Substitutions in an antibody Fv against an Oxalobacteraceae carboxypeptidase regulatory-like domain-containing protein

The target is a carboxypeptidase regulatory-like domain-containing protein from Oxalobacteraceae, possibly a single domain of it: MQIPVAGAAPSEVTSGQATYISGGVGSDEAAEMKSMASRYALEVVSVVKTEPREEYTADFRILIRDKTGKTVVDAVSEGPFFLANLPDGSYQVEAIQNDLRKLQRVLIKKGTHQRLVFVWPR

The starting Fv, with each chain numbered sequentially, is: VH: EVQLVQSGAEVKEPGSSVKVSCKASGGSFSDHNYSWVRQAPGQGLEWMGVIYPSDGKANYAQKFQGRVTITADESTTTVYMELSSLRSDDTALYYCARGEGLLDENGNIIFALDPWGQGTLVTVSS VL: AIRMTQSPSSLSASVGDRVTITCRASQSIFNVLNWYQQKPGKAPKVLIYGASNLQSGVPSRFSGSGSGTDFTLTISRLQPEDFATYYCQQFLGSSWSFGGGTKVEIK

Modelled complex:
Amino acid sequence: MQIPVAGAAPSEVTSGQATYISGGVGSDEAAEMKSMASRYALEVVSVVKTEPREEYTADFRILIRDKTGKTVVDAVSEGPFFLANLPDGSYQVEAIQNDLRKLQRVLIKKGTHQRLVFVWPR
Amino acid sequence: EVQLVQSGAEVKEPGSSVKVSCKASGGSFSDHNYSWVRQAPGQGLEWMGVIYPSDGKANYAQKFQGRVTITADESTTTVYMELSSLRSDDTALYYCARGEGLLDENGNIIFALDPWGQGTLVTVSS
Amino acid sequence: AIRMTQSPSSLSASVGDRVTITCRASQSIFNVLNWYQQKPGKAPKVLIYGASNLQSGVPSRFSGSGSGTDFTLTISRLQPEDFATYYCQQFLGSSWSFGGGTKVEIK
């Protein structure tokens, strides 16, 4: 039996030497993204402050720059999870939502997994 | 210490091309980016584009897209800028500059142009 | 492309004056803005990076502030060697640009 006609399921994108996938809108897709996270060197999670706890949020732009300042990823995340594989090296991960920009640095090393959480105000 | 030394002044006919070189010394060539910035007589600075020697990719300002080509040669640690279809308003001093990553107070990396070459005067006869 | 508008385009000031130069971006560039000084016949040099961070070797009379679209460079006590042209520059994303410059002249 065929899948729903709705928009395409999240698929992996290749940009130069980077590969990435995003998603996690809804409980089933969020569980899928969490289960896939260990296959990627970088996991980025986006949340917004709410009472009593943080909630997942989507529609953030992510820019990843290497040590030379080159943008190797420039994407709008399709959900609160953004998973990426990158060559070994140092990167600056920039997340933008609602005119706010936050930065975190990360070291990508073969065989490791890095998890970054960006927390947005309400 | 890093130095950027540019090729000498050029006088060109309208419609021709010019290629300016910028030799970087002091190591770490492929760990940086390099920009070309021009300045017409009595005018401000105009960013033309950037190159990343690590993979040879370049980005250009929209105004110069289609007329400028920026390249890098790792073996000689030299960047080049070629501007084609020259016209009189291309008369300017052409600078190369290295993009350096600087740490801010939060440990984030901010890129700025430092150092700059001495500049190369290109005169397009009218 | 992000357009950068500096004001004033020129100003006259005396040694010891407090000088303020502004730069406005056509859209938010957060704090992704640098300030450069250029003296006649010389290449520019970076003074301030990331809106407010003083480059090594730059005198503390220089300061920068702002975020979003509006930025300010301040010289608290103008010195003879500060007569120069000042440029702001944004580097958000992959396409960069300079402001038109502000020439600071001796009164």
């Amino acid at each position: 039996m065929q899948i729903p006609v709705a928009g395409a399921a999240p698929s992996e994108v290749t940009s130069g030497q980077a590969t990435y996938i995003s998603g996690g809108v809804g409980s089933d897709e969020a569980a899928e993204m969490k289960s896939m996270a260990s296959r990627y060197a970088l996991e980025v999670v986006s949340v917004v402050k709410t009472e009593p706890r943080e909630e997942y949020t989507a529609d953030f732009r992510i820019l990843i720059r290497d040590k030379t300042g080159k943008t190797v990823v420039d994407a709008v995340s399709e959900g609160p999870f953004f998973l990426a594989n990158l060559p070994d090296g140092s990167y600056q991960v920039e997340a933008i939502q609602n005119d706010l920009r936050k930065l975190q640095r990360v070291l990508i090393k073969k065989g490791t997994h890095q998890r970054l959480v960006f927390v947005w105000p309400r | 210490e890093v130095q950027l030394v540019q090729s000498g002044a050029e006088v060109k006919e309208p419609g021709s091309s010019v290629k300016v070189s910028c030799k970087a010394s002091g190591g770490s060539f492929s760990d940086h980016n390099y920009s070309w910035v021009r300045q017409a007589p009595g005018q401000g600075l105009e960013w033309m584009g950037v190159i990343y020697p690590s993979d040879g990719k370049a980005n250009y300002a929209q105004k110069f897209q289609g007329r400028v080509t920026i390249t890098a040669d790792e073996s000689t640690t030299t960047v080049y800028m070629e501007l084609s279809s020259l016209r009189s308003d291309d008369t300017a001093l052409y600078y190369c500059a290295r993009g350096e990553g600087l740490l801010d107070e939060n440990g984030n990396i901010i890129f700025a142009l430092d150092p700059w070459g001495q500049g190369t005067l290109v005169t397009v006869s009218s | 492309a992000i357009r950068m508008t500096q004001s004033p385009s020129s100003l006259s000031a005396s040694v010891g004056d407090r000088v303020t130069i502004t730069c406005r971006a056509s859209q938010s560039i957060f704090n992704v803005l640098n300030w450069y000084q250029q003296k006649p016949g010389k290449a520019p040099k970076v003074l301030i990076y990331g809106a407010s961070n003083l480059q090594s070797g730059v005198p503390s009379r220089f300061s920068g502030s702002g975020s979003g679209t509006d930025f300010t460079l301040t010289i608290s006590r103008l010195q003879p060697e500060d007569f120069a042209t000042y440029y702001c520059q944004q580097f958000l994303g992959s396409s960069w640009s300079f402001g038109g410059g502000t020439k600071v002249e001796i009164k």

All structures and binding effects here are computational predictions, with no experimental measurements behind them.

VH F111L, compared with the starting design, produces far looser predicted binding. In CDR-H3, VH F111 rests against target loop residues T68 and G69, whereas the leucine variant cannot be placed reliably on the target. Glycine leaves the backbone exposed, and a flat ring plausibly covers it better than a branched side chain.

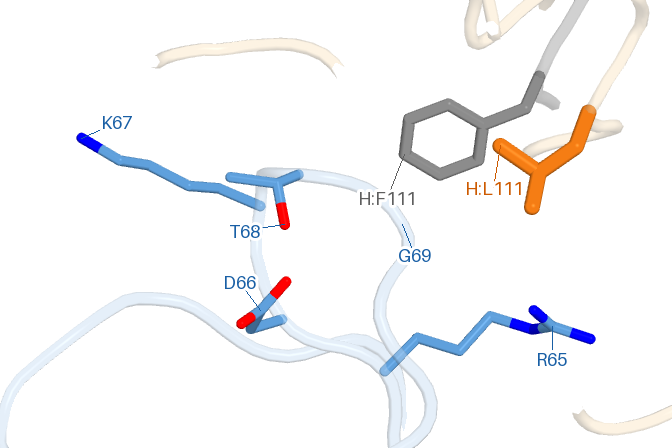
VH F111L near target R65 to G69, with the old side chain gray, the new one orange and target residues blue. In every panel, a dashed line is a polar contact in that particular model; the text goes by what most predictions agree on, which may be fewer bonds.

VL F30L likely disfavors complex formation, though this result is uncertain. The CDR-L1 phenylalanine lies across target I96, D99, L100 and R101. Leucine keeps R101 and reaches L103 but leaves the rest. VL L92 now leans on target R101, while VL N31 loses its hydrogen bond to it. Hydrophobicity alone seems insufficient here, and phenylalanine stays.

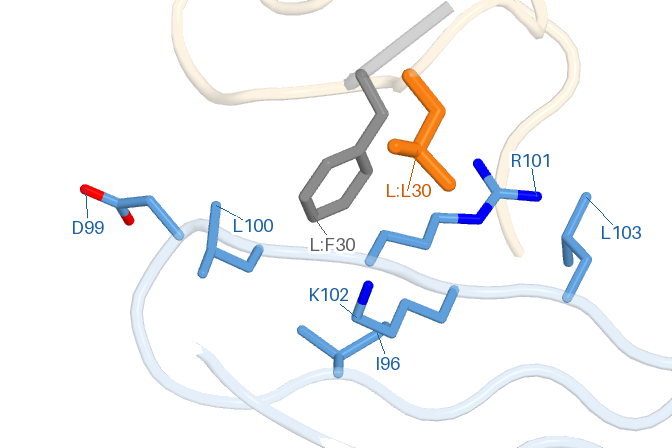
VL F30L beside target I96 and D99 to L103.

For the VL S94A variant, binding to the target probably persists unchanged. This CDR-L3 serine only grazes target T71, and alanine makes no lasting contact. The hydroxyl appears to contribute little, and the substitution is not kept.

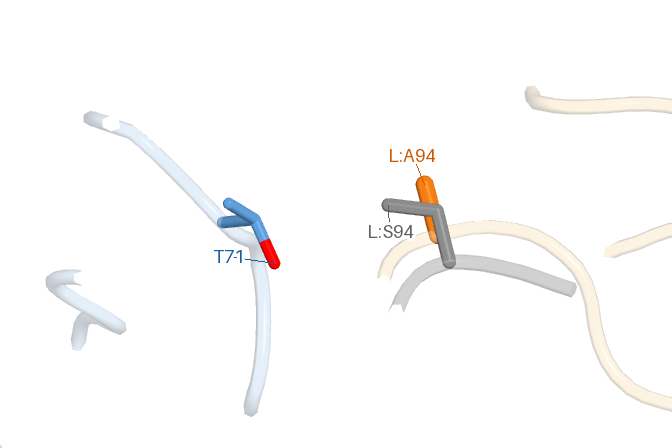
VL S94A beside target T71.

The short version for VL L92I: likely no change in binding. Both isomers sit in CDR-L3 at the edge of target R65, so moving the branch point has little to affect. The starting design remains the running best.

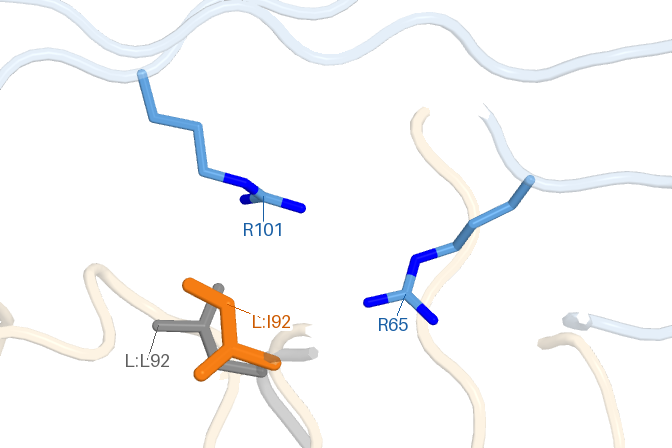
VL L92I with target R65 and R101.

VL F30W produces looser predicted binding than the running best. Phenylalanine's fit against target I96, D99, L100 and R101 gives way to a complex with no dependable orientation. Tryptophan is also aromatic, but its larger indole may not fit the same space. It is dropped.

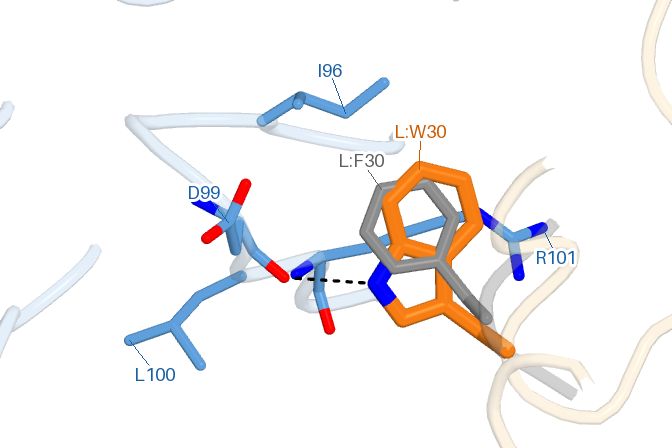
VL F30W with target I96, D99, L100 and R101.

VH I109W likely favors complex formation. In CDR-H3, isoleucine lies against target R105 and forms a backbone hydrogen bond to Q92. Tryptophan keeps both and also packs against target D66, K67, S90, Y91 and Q92. The indole seems to cover strand surface that isoleucine leaves open, including the aliphatic portions of long polar side chains. This variant becomes the running best.

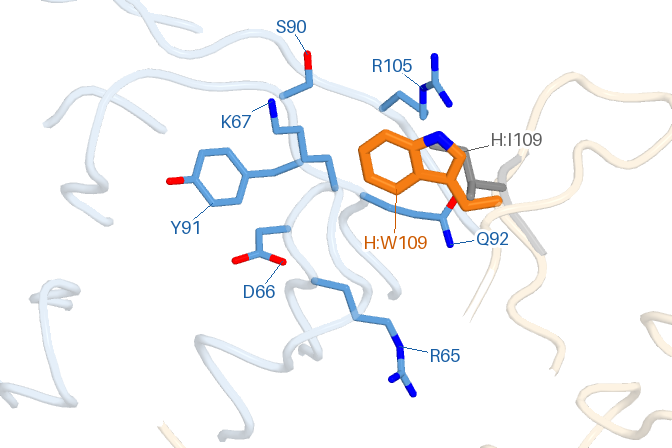
VH I109W among target R65, D66, K67, S90, Y91, Q92 and R105.

For the variant combining VH G107A and VL V32S, binding to the target probably improves. VH position 107 retains its backbone hydrogen bond to target R105, and alanine may stiffen CDR-H3. In CDR-L1, valine only brushes target R101, while serine hydrogen bonds to it. A small hydroxyl suits a guanidinium neighbor, but neither substitution is tested alone, so the credit cannot be divided. Both carry forward.

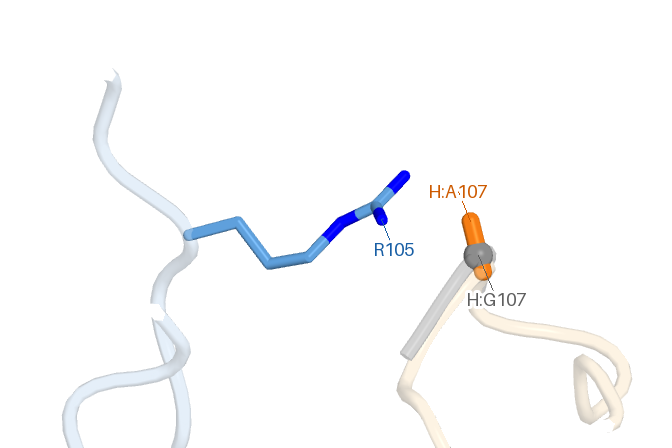
VH G107A beside target R105.

The short version for VH S30Q with VH Y52R: likely much worse binding. VH position 30 stays marginal to target T68. In CDR-H2, tyrosine covers target T68, G69 and K70; arginine hydrogen bonds to the T68 and G69 backbone and lies against T68 and K70. The Fv shifts, bringing VH L103 onto target Y91, Q92 and R105. Lost are the salt bridges from VH D31 to target K67 and VH D55 to target K70, along with VH N108's packing against target L103. The new contacts apparently do not compensate, and the pair is discarded.

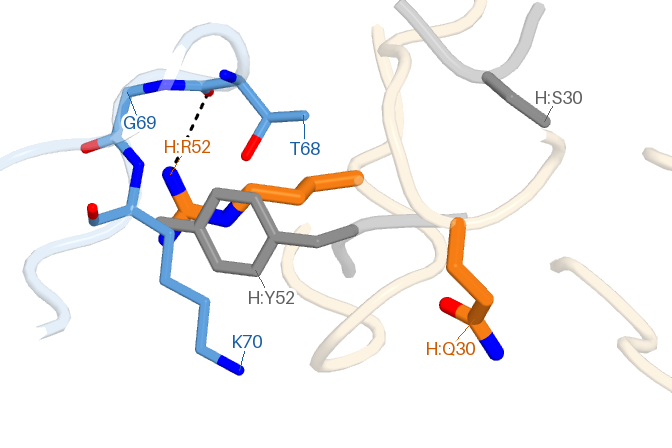
VH Y52R and VH S30Q with target T68, G69 and K70.

VL S94D, compared with the running best, produces about equivalent predicted binding. Aspartate turns a glancing contact with target T71 into a hydrogen bond. At the interface rim, such a bond may merely replace one to water. Serine is retained.

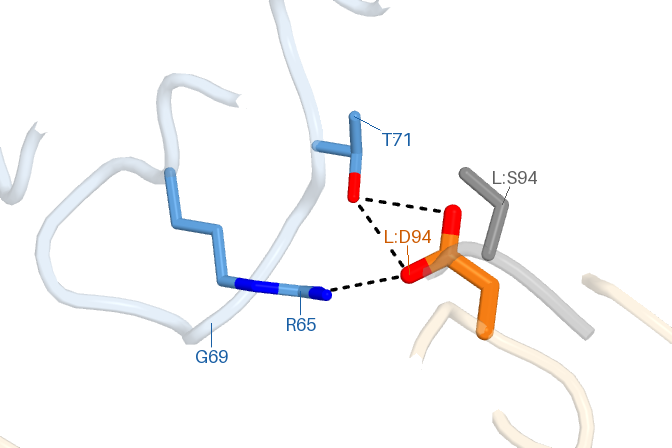
VL S94D near target R65, G69 and T71.

VH L103Y likely leaves complex formation unaffected. Leucine and tyrosine alike only skim target R105 from CDR-H3. An added ring seems to offer little without a surface to lie on, and the running best stands.

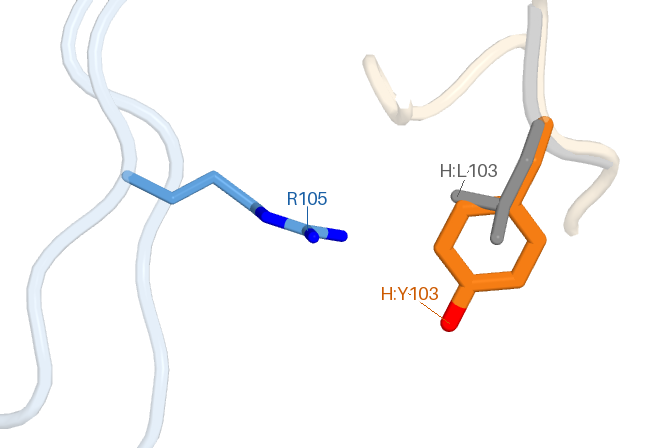
VH L103Y beside target R105.

For the variant with VL F30E and VL S32Y, binding to the target probably deteriorates sharply. Glutamate trades phenylalanine's packing for a salt bridge with target R101, but sits close to the like charge of target E94. Tyrosine contacts and hydrogen bonds to that E94, giving up serine's bond to R101. VH W109 also leaves target R105, and VL G93 loses its backbone bond to target R65. Repulsion, lost packing and added bulk could each contribute. Neither substitution is kept.

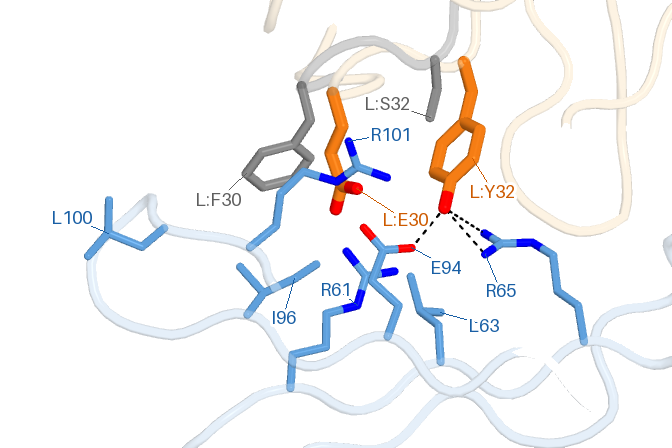
VL F30E and VL S32Y among target R61, L63, R65, E94, I96, L100 and R101.

The short version for VH K57T with VH A107W: likely no change in binding. In CDR-H2, threonine reaches target K70 where lysine has no stable contact, but VH D55 stops packing there. Tryptophan only grazes target R105, without alanine's backbone hydrogen bond. Gains and losses may cancel, and the pair is set aside.

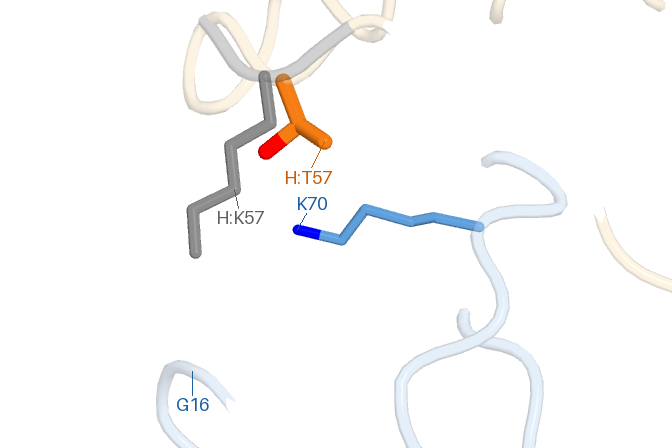
VH K57T with target G16 and K70.

VH Y52R on its own produces far looser predicted binding than the running best. Tyrosine's cover of target T68, G69 and K70 is replaced by no reliable binding arrangement. Arginine is therefore enough to cause a large predicted loss without VH S30Q, perhaps because it removes a ring and brings positive charge to a lysine-bearing loop. Tyrosine stays.

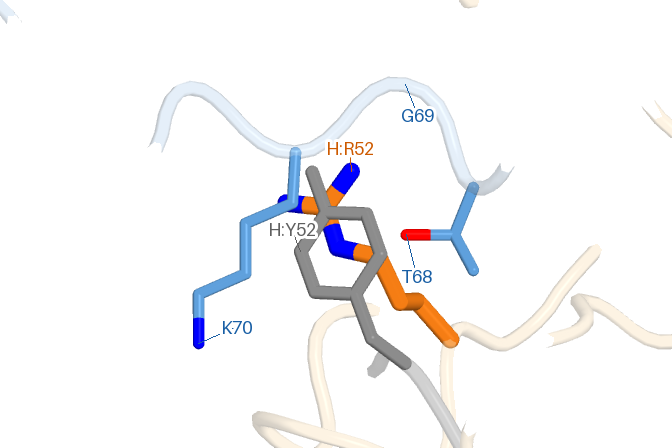
VH Y52R with target T68, G69 and K70.

VH P53L likely favors complex formation. Neither residue makes steady contact with the target, so the effect appears indirect. Neighboring VH S54 gains hydrogen bonds to target D66 and T68, and VH D31 settles against target K67, although VL F91 and G93 lose backbone bonds to target R65. Removing proline's constraint may let CDR-H2 sit better on the target loop. This is the new running best.

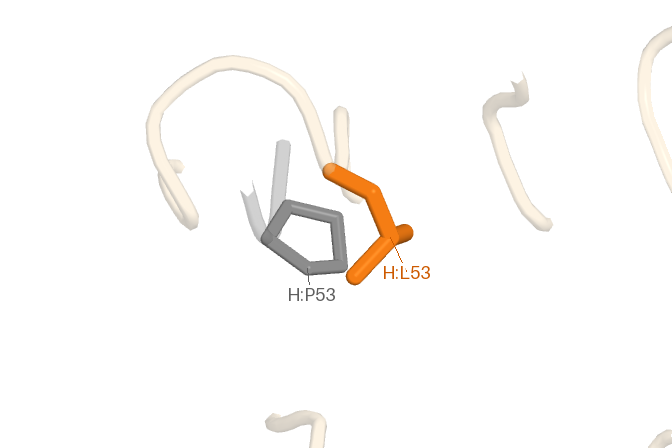
VH P53L, with no target residue close enough to be drawn.

For the variant with VH S54D and VL S94K, binding to the target probably deteriorates. Aspartate still rests on target T68 and gains a salt bridge with K70, but loses serine's hydrogen bonds and approaches the negative charge of target D66. Lysine adds contact with target T71. The acid pairing is a plausible cause, though the two substitutions are not separated. Both are dropped.

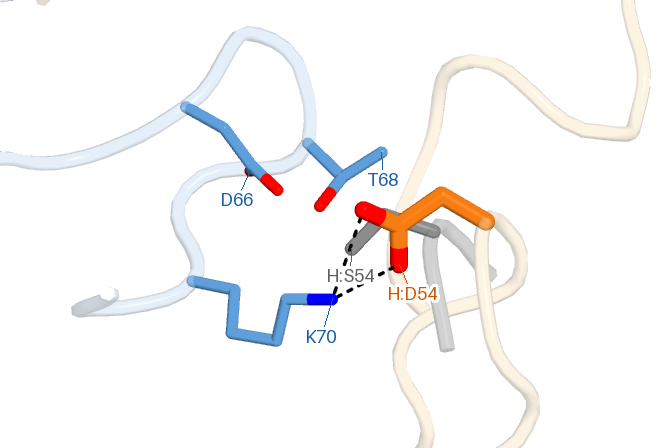
VH S54D with target D66, T68 and K70.

The short version for VH Y52L: likely much worse binding. With leucine in place of the ring over target T68, G69 and K70, no convincing complex is modelled. Since a neutral side chain fares poorly too, charge cannot be the whole explanation at this position. Tyrosine's flat shape probably matters, and it is retained.

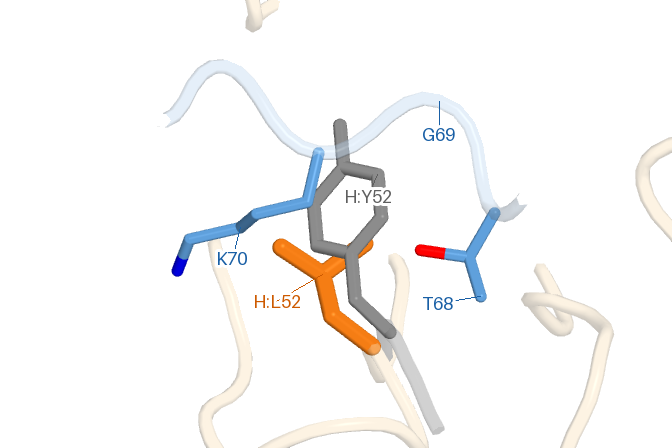
VH Y52L laid onto the earlier design's pose, with target T68, G69 and K70.

VL F30Q, compared with the running best, produces far looser predicted binding. Glutamine keeps contact with target D99 and R101 but leaves the nonpolar I96 and L100. Taken with the other replacements here, this suggests that the patch suits a hydrophobic ring of phenylalanine's size. The running best is unchanged.

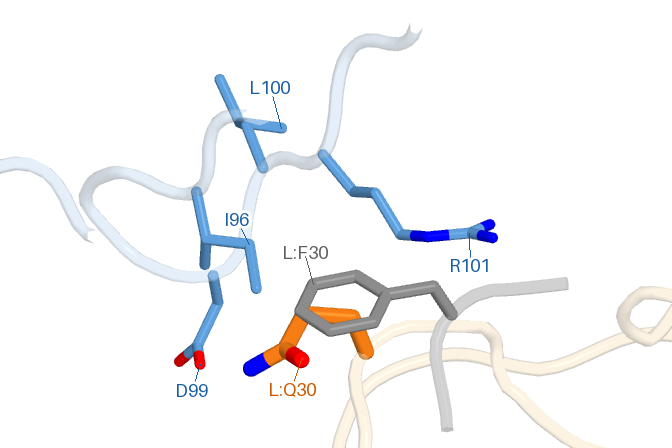
VL F30Q with target I96, D99, L100 and R101.

The best design overall carries VH P53L, VH G107A, VH I109W and VL V32S. It is predicted to bind far better than the start, with moderate confidence in the modelled interface.

Its sequence is: VH: EVQLVQSGAEVKEPGSSVKVSCKASGGSFSDHNYSWVRQAPGQGLEWMGVIYLSDGKANYAQKFQGRVTITADESTTTVYMELSSLRSDDTALYYCARGEGLLDENANWIFALDPWGQGTLVTVSS VL: AIRMTQSPSSLSASVGDRVTITCRASQSIFNSLNWYQQKPGKAPKVLIYGASNLQSGVPSRFSGSGSGTDFTLTISRLQPEDFATYYCQQFLGSSWSFGGGTKVEIK

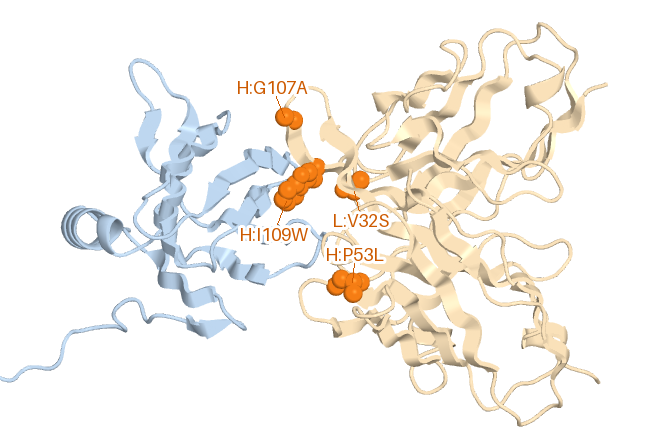
The whole final complex, with the target pale blue, the binder pale orange and side chains that differ from the start as orange spheres.

The predictions favor a binder that lays aromatic side chains on several target surfaces. Tyrosine at VH 52 and phenylalanine at VH 111 cover the target's K67 to K70 loop. Tryptophan at VH 109 spans the strand surface around target Y91, Q92 and R105. Phenylalanine at VL 30 fits the patch running from target I96 to R101.

Around these rings, the favored design pairs VH D31 and D55 with target K67 and K70, and uses small, neutral hydrogen-bonding groups elsewhere: VH N33 to the target T68 backbone, VH S54 to target D66 and T68, and VL N31 and S32 to target R101. VH A107 holds a backbone bond to target R105, and leucine is preferred over proline at VH 53, apparently for its effect on neighboring residues.

The predictions argue against leucine or arginine at VH 52, leucine at VH 111, and larger or polar side chains at VL 30. Acids near target D66 or E94 deserve caution even when they gain a salt bridge, although that evidence comes from paired substitutions. The single substitutions at VL 92, VL 94 and VH 103 offer little, so keeping the aromatic contacts and their polar neighbors comes first.